# Fitting a helical minibinder to a tail assembly chaperone

The site on the tail assembly chaperone E/41/14-like protein of Enterobacterales combines aliphatic helical surface with charged side chains and exposed loop backbone. A partner must displace water from the nonpolar parts without stranding the polar groups nearby. The candidate here is a 66-residue minibinder, and each variant is made from the best design so far, the incumbent, and compared with it. All structures and binding effects described are computed, not measured.

Target sequence: MSEQNENIVILEEPIKRGDTLITQIEIIKPNAGHLRGIGLAALANADVDALTVILPRITVPNLTTQDCKSLHLPDLIAMAGKVIGFLSPKSEQ

Starting binder: SPPSTEEITEAVLRAFREFLKKSDDPGFAVNVFFNLLRNFLREGYLSAEQVREVEAEILRIAEERQ

The two are predicted to dock like this:
């Protein structure tokens, strides 16, 4: 498939995990379980601490907390946009 | 190495455009991304000048939507 999925982030700086190189991350739509213990206002405001908590729960492959803390900032921004998009009113197409 | 202002700007604007496609309220979209930038300022990832520059570009894109 040549087009990027709306919920996929292509990492500008791939994450090395042992012998594996993670080059893209899918962000899945959060459910109530994923949001447990997270302040929704903080997440809606792109609070970095809140993002670091939610991303390990909703990324495929799952990021670790350390991966999130070490993310290249442009990649974190792209992921934040996806997460906030799931929390916001649906746009018209 | 730390990303340049240009790299950050490109990432924010790309995310903002994608968000704007899903939203029918440009003012809401602007507010969301201004809050993101202010959080990054608070965390020390961006200077106040960098935030102002990116905010200006966000407003320009939102205006083009009209």
């Amino acid at each position: 498939m040549s087009e990027q999925n709306e919920n996929i982030v292509i990492l500008e700086e791939p994450i090395k995990r042992g012998d594996t190189l993670i080059t893209q991350i899918e962000i899945i739509k959060p459910n109530a379980g994923h949001l447990r213990g997270i302040g929704l206002a903080a997440l809606a405001n792109a609070d970095v601490d809140a993002l670091t908590v939610i991303l390990p729960r909703i990324t495929v492959p799952n990021l670790t907390t350390q991966d999130c803390k070490s993310l290249h900032l442009p990649d974190l921004i792209a992921m934040a946009g996806k997460v906030i998009g799931f929390l916001s009113p649906k746009s018209e197409q | 190495s730390p990303p340049s202002t240009e790299e950050i700007t490109e990432a924010v604007l790309r995310a903002f455009r994608e968000f704007l496609k899903k939203s029918d309220d440009p003012g809401f979209a602007v507010n969301v991304f201004f809050n993101l930038l202010r959080n990054f300022l608070r965390e020390g990832y961006l200077s106040a000048e960098q935030v102002r520059e990116v905010e200006a570009e966000i407003l320009r894109i939102a205006e083009e939507r009209q």

## Ile8Met + Ala11Val + Lys22Thr

In the binder's first helix, Ile8 rests on target Leu73, Ala11 meets target Pro74 and Ile77, and Lys22 only grazes the site. The variant ranks far worse and cannot be docked reliably. Crowding at position 8 or 11 is one possible cause.

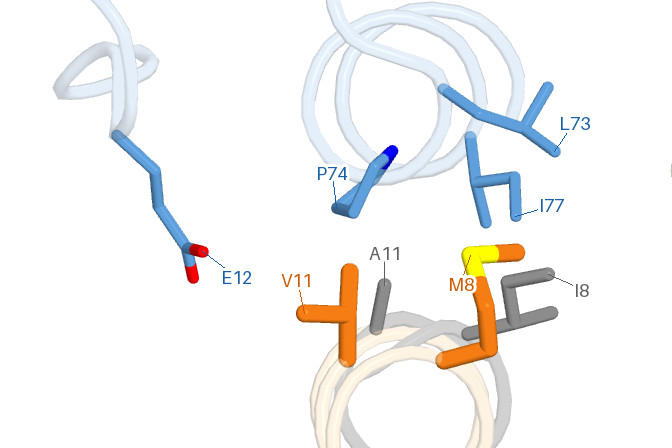
Ala11Val and Ile8Met near target Leu73, Pro74 and Ile77, with old side chains gray, new ones orange and target residues blue. Dashes in these pictures mark polar contacts in a single prediction; the description keeps to bonds found in a majority of the models.

## Pro3His + Phe40Val

The binder's loop residue Pro3 touches target His72 and Pro74, while Phe40, in the second helix, covers target Val48, Leu73, Leu76 and Ile77. These replacements are predicted to be deleterious. No dependable binding geometry emerges, though valine may be too short for this hydrophobic patch.

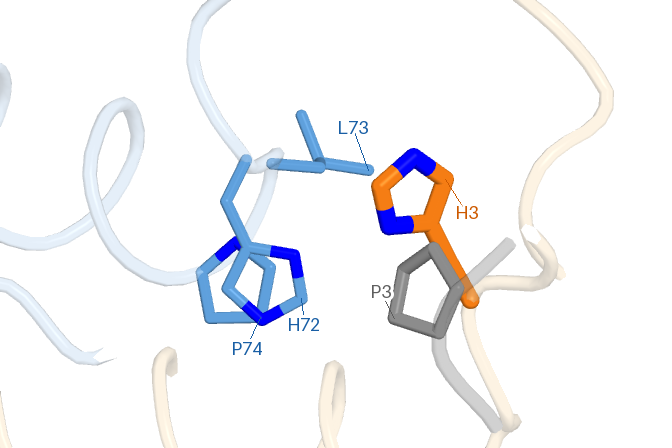
Pro3His beside target His72, Leu73 and Pro74.

## Val12Phe + Phe40Leu

Binder Val12 lies against target Ile77, part of the patch under Phe40. The variant ranks far better and becomes the incumbent. Phe12 keeps the Ile77 contact, Leu40 touches only target Val48 and Leu73, and binder Leu36 now reaches target Ala80. Leucine may let the helices seat more comfortably, but neither replacement is tested alone.

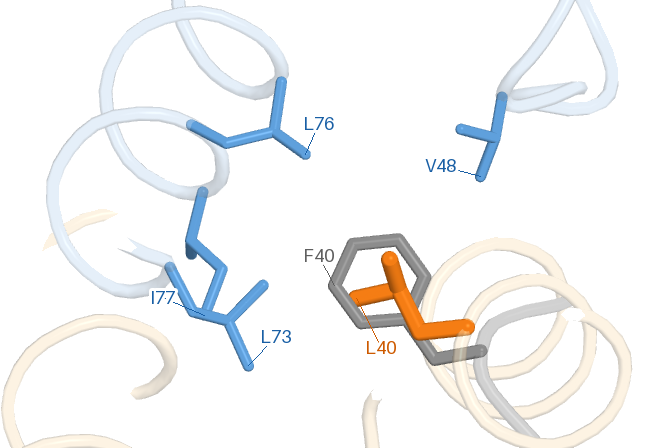
Phe40Leu with target Val48, Leu73, Leu76 and Ile77.

## Asp24Glu + Val32Glu + Leu36Gln

Asp24, in the loop between the binder's helices, has no steady partner; Val32 touches target Ile84, and Leu36 target Ala46 and Ala80. A large destabilization of the complex is predicted, with the binder's placement uncertain. The likely cost is stripping water from polar side chains at positions 32 and 36.

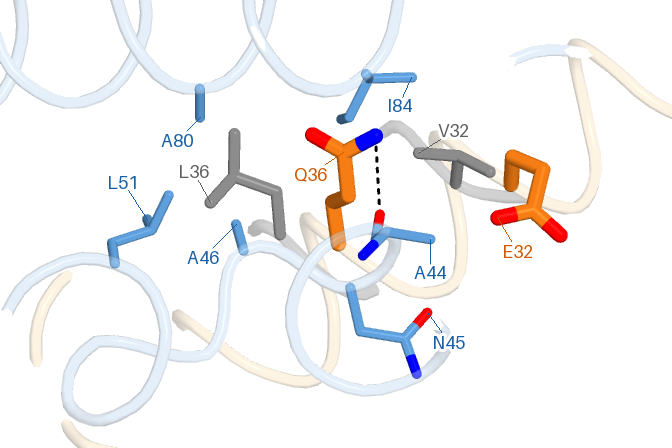
Leu36Gln and Val32Glu near target Ala46, Ala80 and Ile84.

## Ile8Ala + Glu18Lys + Phe28Arg

Binder Ile8 contacts target Leu73, Glu18 forms a salt bridge with target Lys82, and Phe28 lies on target Ser88 and Pro89. The set is predicted to be strongly deleterious. Ala8 and Arg28 scarcely reach the target, and Lys18 faces a like charge. Lost packing and repulsion could both contribute.

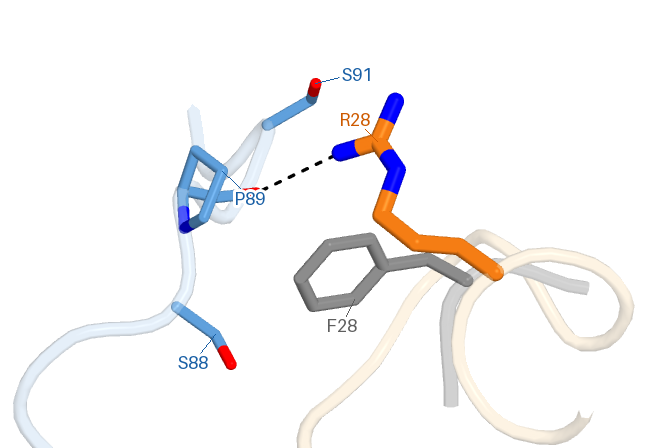
Phe28Arg beside target Ser88, Pro89 and Ser91.

## Phe19Val + Lys22Arg + Ser23Thr

Near the end of the binder's first helix, Phe19 covers target Ile84, Gly85 and Ser88, and Lys22 pairs with target Glu6; Ser23 makes no lasting contact. This variant ranks better and is carried forward.

Val19 sits on target Gly81 and Ile84, while Arg22 hydrogen-bonds to target Asn7 and touches Gly85. Thr23 bonds to the backbone of target Pro89, and binder Asp24 to that of target Pro89 and Ser91. The smaller residue at 19 may let the two loops approach, although the shares of the replacements are unknown.

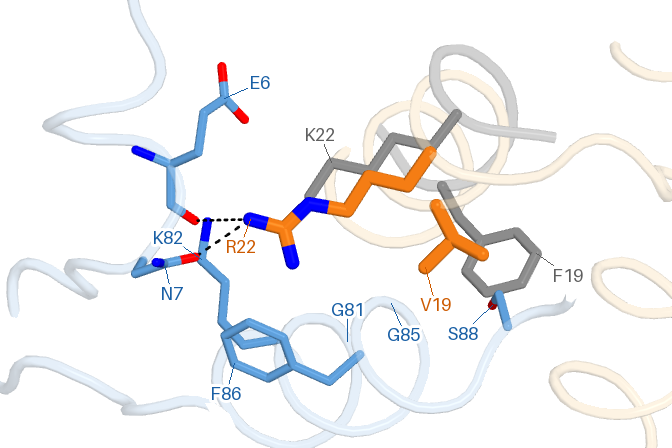
Lys22Arg and Phe19Val among target Glu6, Asn7, Gly81 and Gly85.

## Ile8Thr + Arg22Lys + Glu43Leu

Binder Ile8 touches target Leu73, Arg22 bonds to target Asn7, and Glu43 lies on target Val48 near the like-charged Asp49. The combination is predicted to be neutral, so the incumbent stays. Thr8 and Leu43 preserve the packing, and Lys22 pairs with target Glu6, perhaps trading one polar contact for its equal.

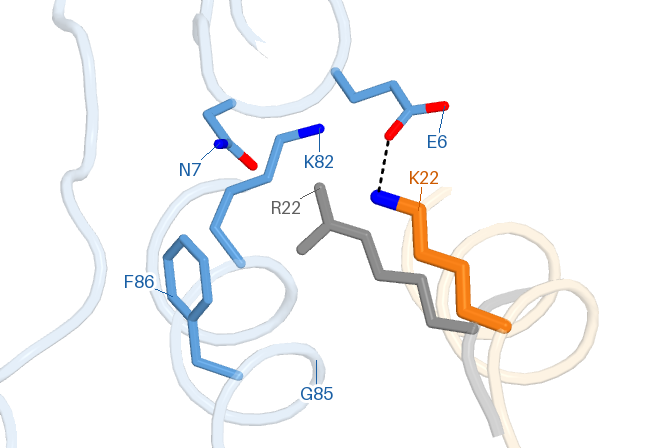
Arg22Lys near target Glu6 and Asn7.

## Asp24Met + Glu43Leu

Binder Asp24 engages target Pro89 through Ser91, and Glu43 adjoins target Val48 and Asp49. The ranking hardly moves. Met24 loses the bonds to Ser91 but keeps the main-chain bond to Pro89, which needs no particular side chain. Leu43 still touches Val48, and removing its position's charge again brings no evident gain.

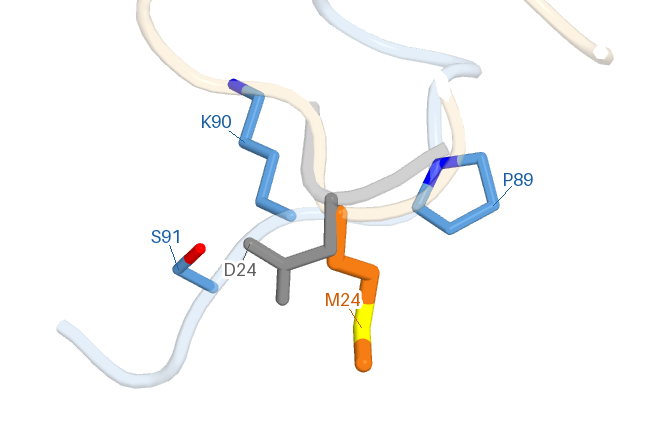
Asp24Met along target Pro89, Lys90 and Ser91.

## Arg14Asn + Val19His + Val32Ser

Binder Arg14 brushes target Glu12, Val19 meets target Gly81 and Ile84, and Val32 also touches Ile84. The variant ranks far worse. Asn14 has no steady partner, Ser32 stays on Ile84, and His19 bonds to target Ser88, while binder Glu18 and Thr23 lose their polar contacts. The bulkier histidine may displace this region.

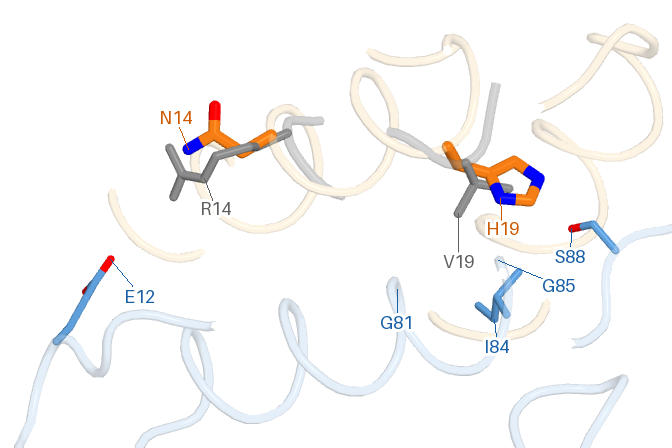
Val19His and Arg14Asn with target Glu12, Gly81, Ile84 and Ser88.

## Phe28Ile + Leu40Met + Leu46Phe

Binder Phe28 rests on target Ser88 and Pro89, Leu40 on target Val48 and Leu73, and the loop residue Leu46 just reaches Leu73. These replacements are predicted to destabilize the complex greatly. Ile28 nearly loses contact, whereas Met40 and Phe46 both spread over target Leu73 and Ile77. The extra contacts do not explain the result, unless they reflect crowding.

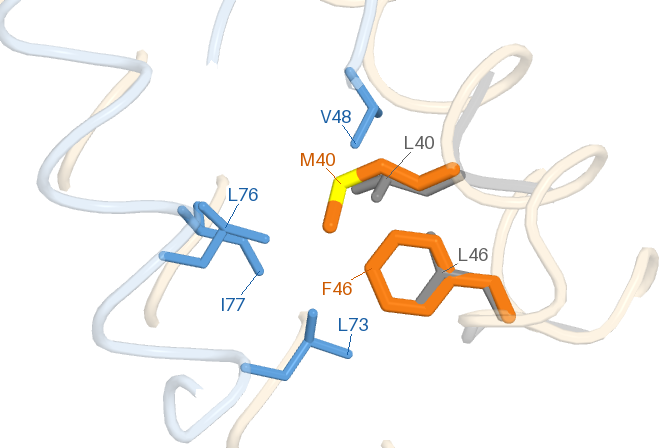
Leu40Met and Leu46Phe near target Val48, Leu73, Leu76 and Ile77.

## Glu18Lys + Phe33Thr

Binder Glu18 pairs with target Lys82, and Phe33 leans on target Ile84. The prediction is strongly deleterious. Lys18 confronts Lys82, Thr33 falls out of contact, and the binder loop loses its bonds to target Pro89. Both variants containing Glu18Lys fare badly, which suggests repulsion without isolating it.

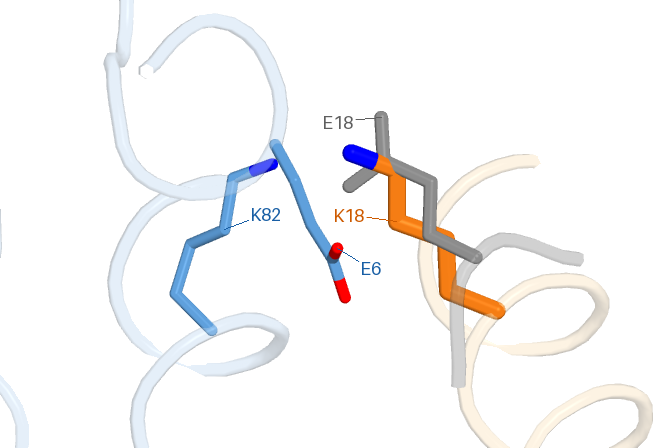
Glu18Lys beside target Glu6 and Lys82.

## Glu7His + Leu40Arg

Binder Glu7 sits near the like charge of target Glu12, and Leu40 covers target Val48 and Leu73. This pair ranks far worse. His7 hydrogen-bonds to Glu12, but Arg40 gives up Leu73, and the distant binder loop loses bonds to the target backbone. A charge on the aliphatic patch is the likelier liability.

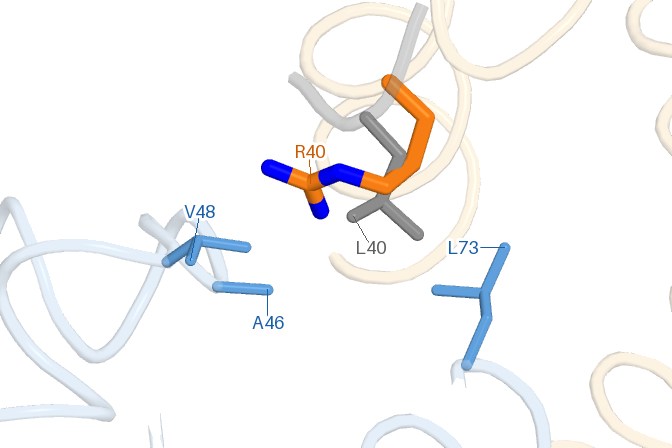
Leu40Arg with target Ala46, Val48 and Leu73.

## Arg22Lys + Thr23Val + Asp24Gln

These consecutive binder residues hydrogen-bond to target Asn7, Pro89 and Ser91. Replacing them is predicted to be neutral. The bonds disappear, leaving Lys22 against target Gly85 and Gln24 against Ser91. Such bonds may be worth little because water can satisfy the same groups.

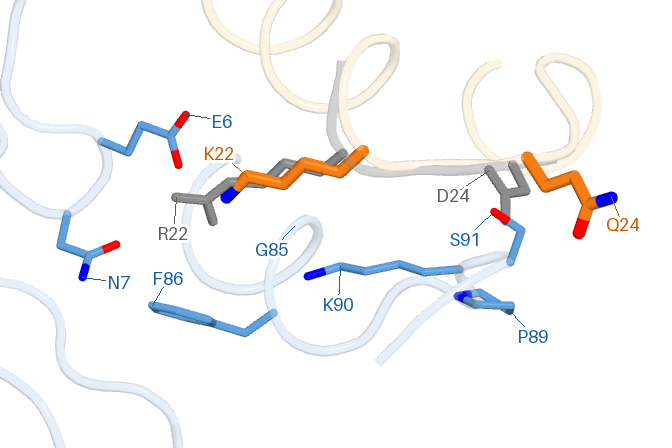
Arg22Lys and Asp24Gln near target Asn7, Gly85, Pro89 and Ser91.

## Phe33Tyr + Leu36Met

In the binder's second helix, Phe33 contacts target Ile84 and Leu36 target Ala46. The variant ranks worse. Tyr33 holds its place and Met36 extends to target Ile77 and Ala80, but binder Asn39 loses its bond to the Ala46 backbone. That loss, or partial burial of the new hydroxyl, may outweigh the added packing.

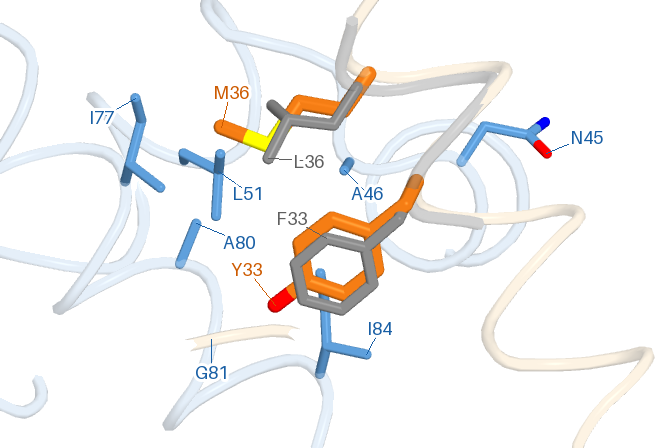
Leu36Met and Phe33Tyr among target Ala46, Ile77, Ala80 and Ile84.

## Arg22Lys + Phe28Val + Asn35His

Binder Arg22 and Asn35 bond to target Asn7 and Asn45 respectively, and Phe28 covers target Ser88 and Pro89. The variant ranks level with the incumbent, which is retained. Lys22, Val28 and His35 touch target Gly85, Pro89 and Asn45 without hydrogen bonds, and the loop's bonds to Pro89 lapse. Neither these bonds nor a ring at 28 appears essential.

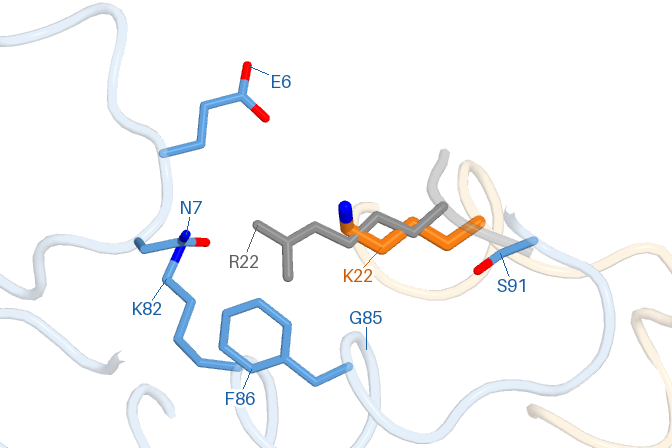
Arg22Lys beside target Glu6, Asn7 and Gly85.

## Pro3Ala + Phe12Val + Val32Ser

Binder Pro3 touches target His72 and Pro74, Phe12 target Ile77, and Val32 target Ile84. The replacements are predicted to stabilize the complex and are adopted. Ala3 keeps Pro74, Val12 keeps Ile77, and Ser32 stays on Ile84 while bonding to the backbone of target Ala44.

That bond may help, though it did not appear in the earlier, poorly ranked Ser32 variant. The return to Val12 hints that Phe40Leu drove the earlier large gain.

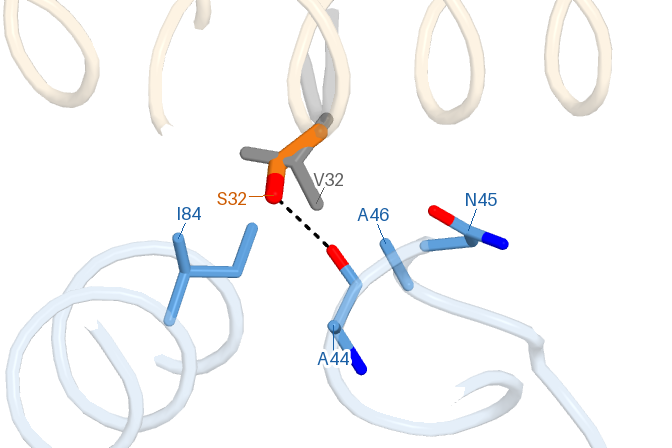
Val32Ser near target Ala44, Asn45, Ala46 and Ile84.

## The resulting design

This last variant is the best overall and ranks far better than the start. It carries Pro3Ala + Phe19Val + Lys22Arg + Ser23Thr + Val32Ser + Phe40Leu, and its interface is predicted with confidence.

Final binder: SPASTEEITEAVLRAFREVLKRTDDPGFAVNSFFNLLRNLLREGYLSAEQVREVEAEILRIAEERQ

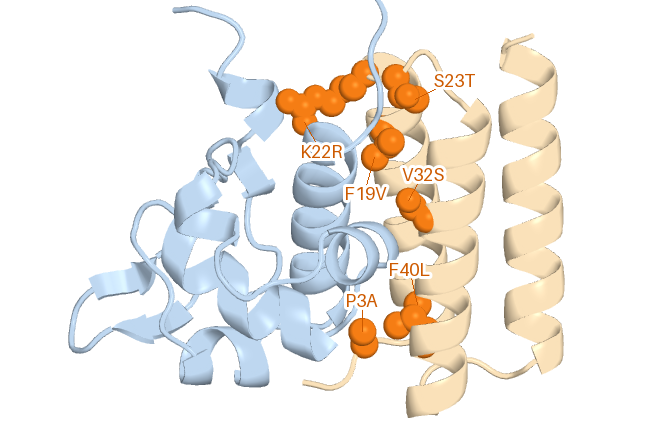
The final complex, with the target pale blue, the binder pale orange and side chains that differ from the start as orange spheres.

## What the target asks of a binder

The predictions favor moderately sized nonpolar side chains along the target helix from Leu73 to Gly85: binder Ile8 and Leu40 on Leu73, Ala11 and Val12 on Ile77, and Val19, joined by the larger Phe33, on Ile84. Binder Leu36 covers target Ala46. The favored polar partners are an acid at 18 opposite target Lys82, and Ser32 and Asn39 against the target backbone from Ala44 to Ala46. Binder positions 22 to 24, 35 and 43 appear tolerant.

Because replacements come in groups, each preference is an inference. The predictions disfavor positive charge at 18 or 40, long polar side chains at 32 and 36, and extra bulk at 19 or around 40. On this surface, a side chain that touches more of the target does not necessarily rank better.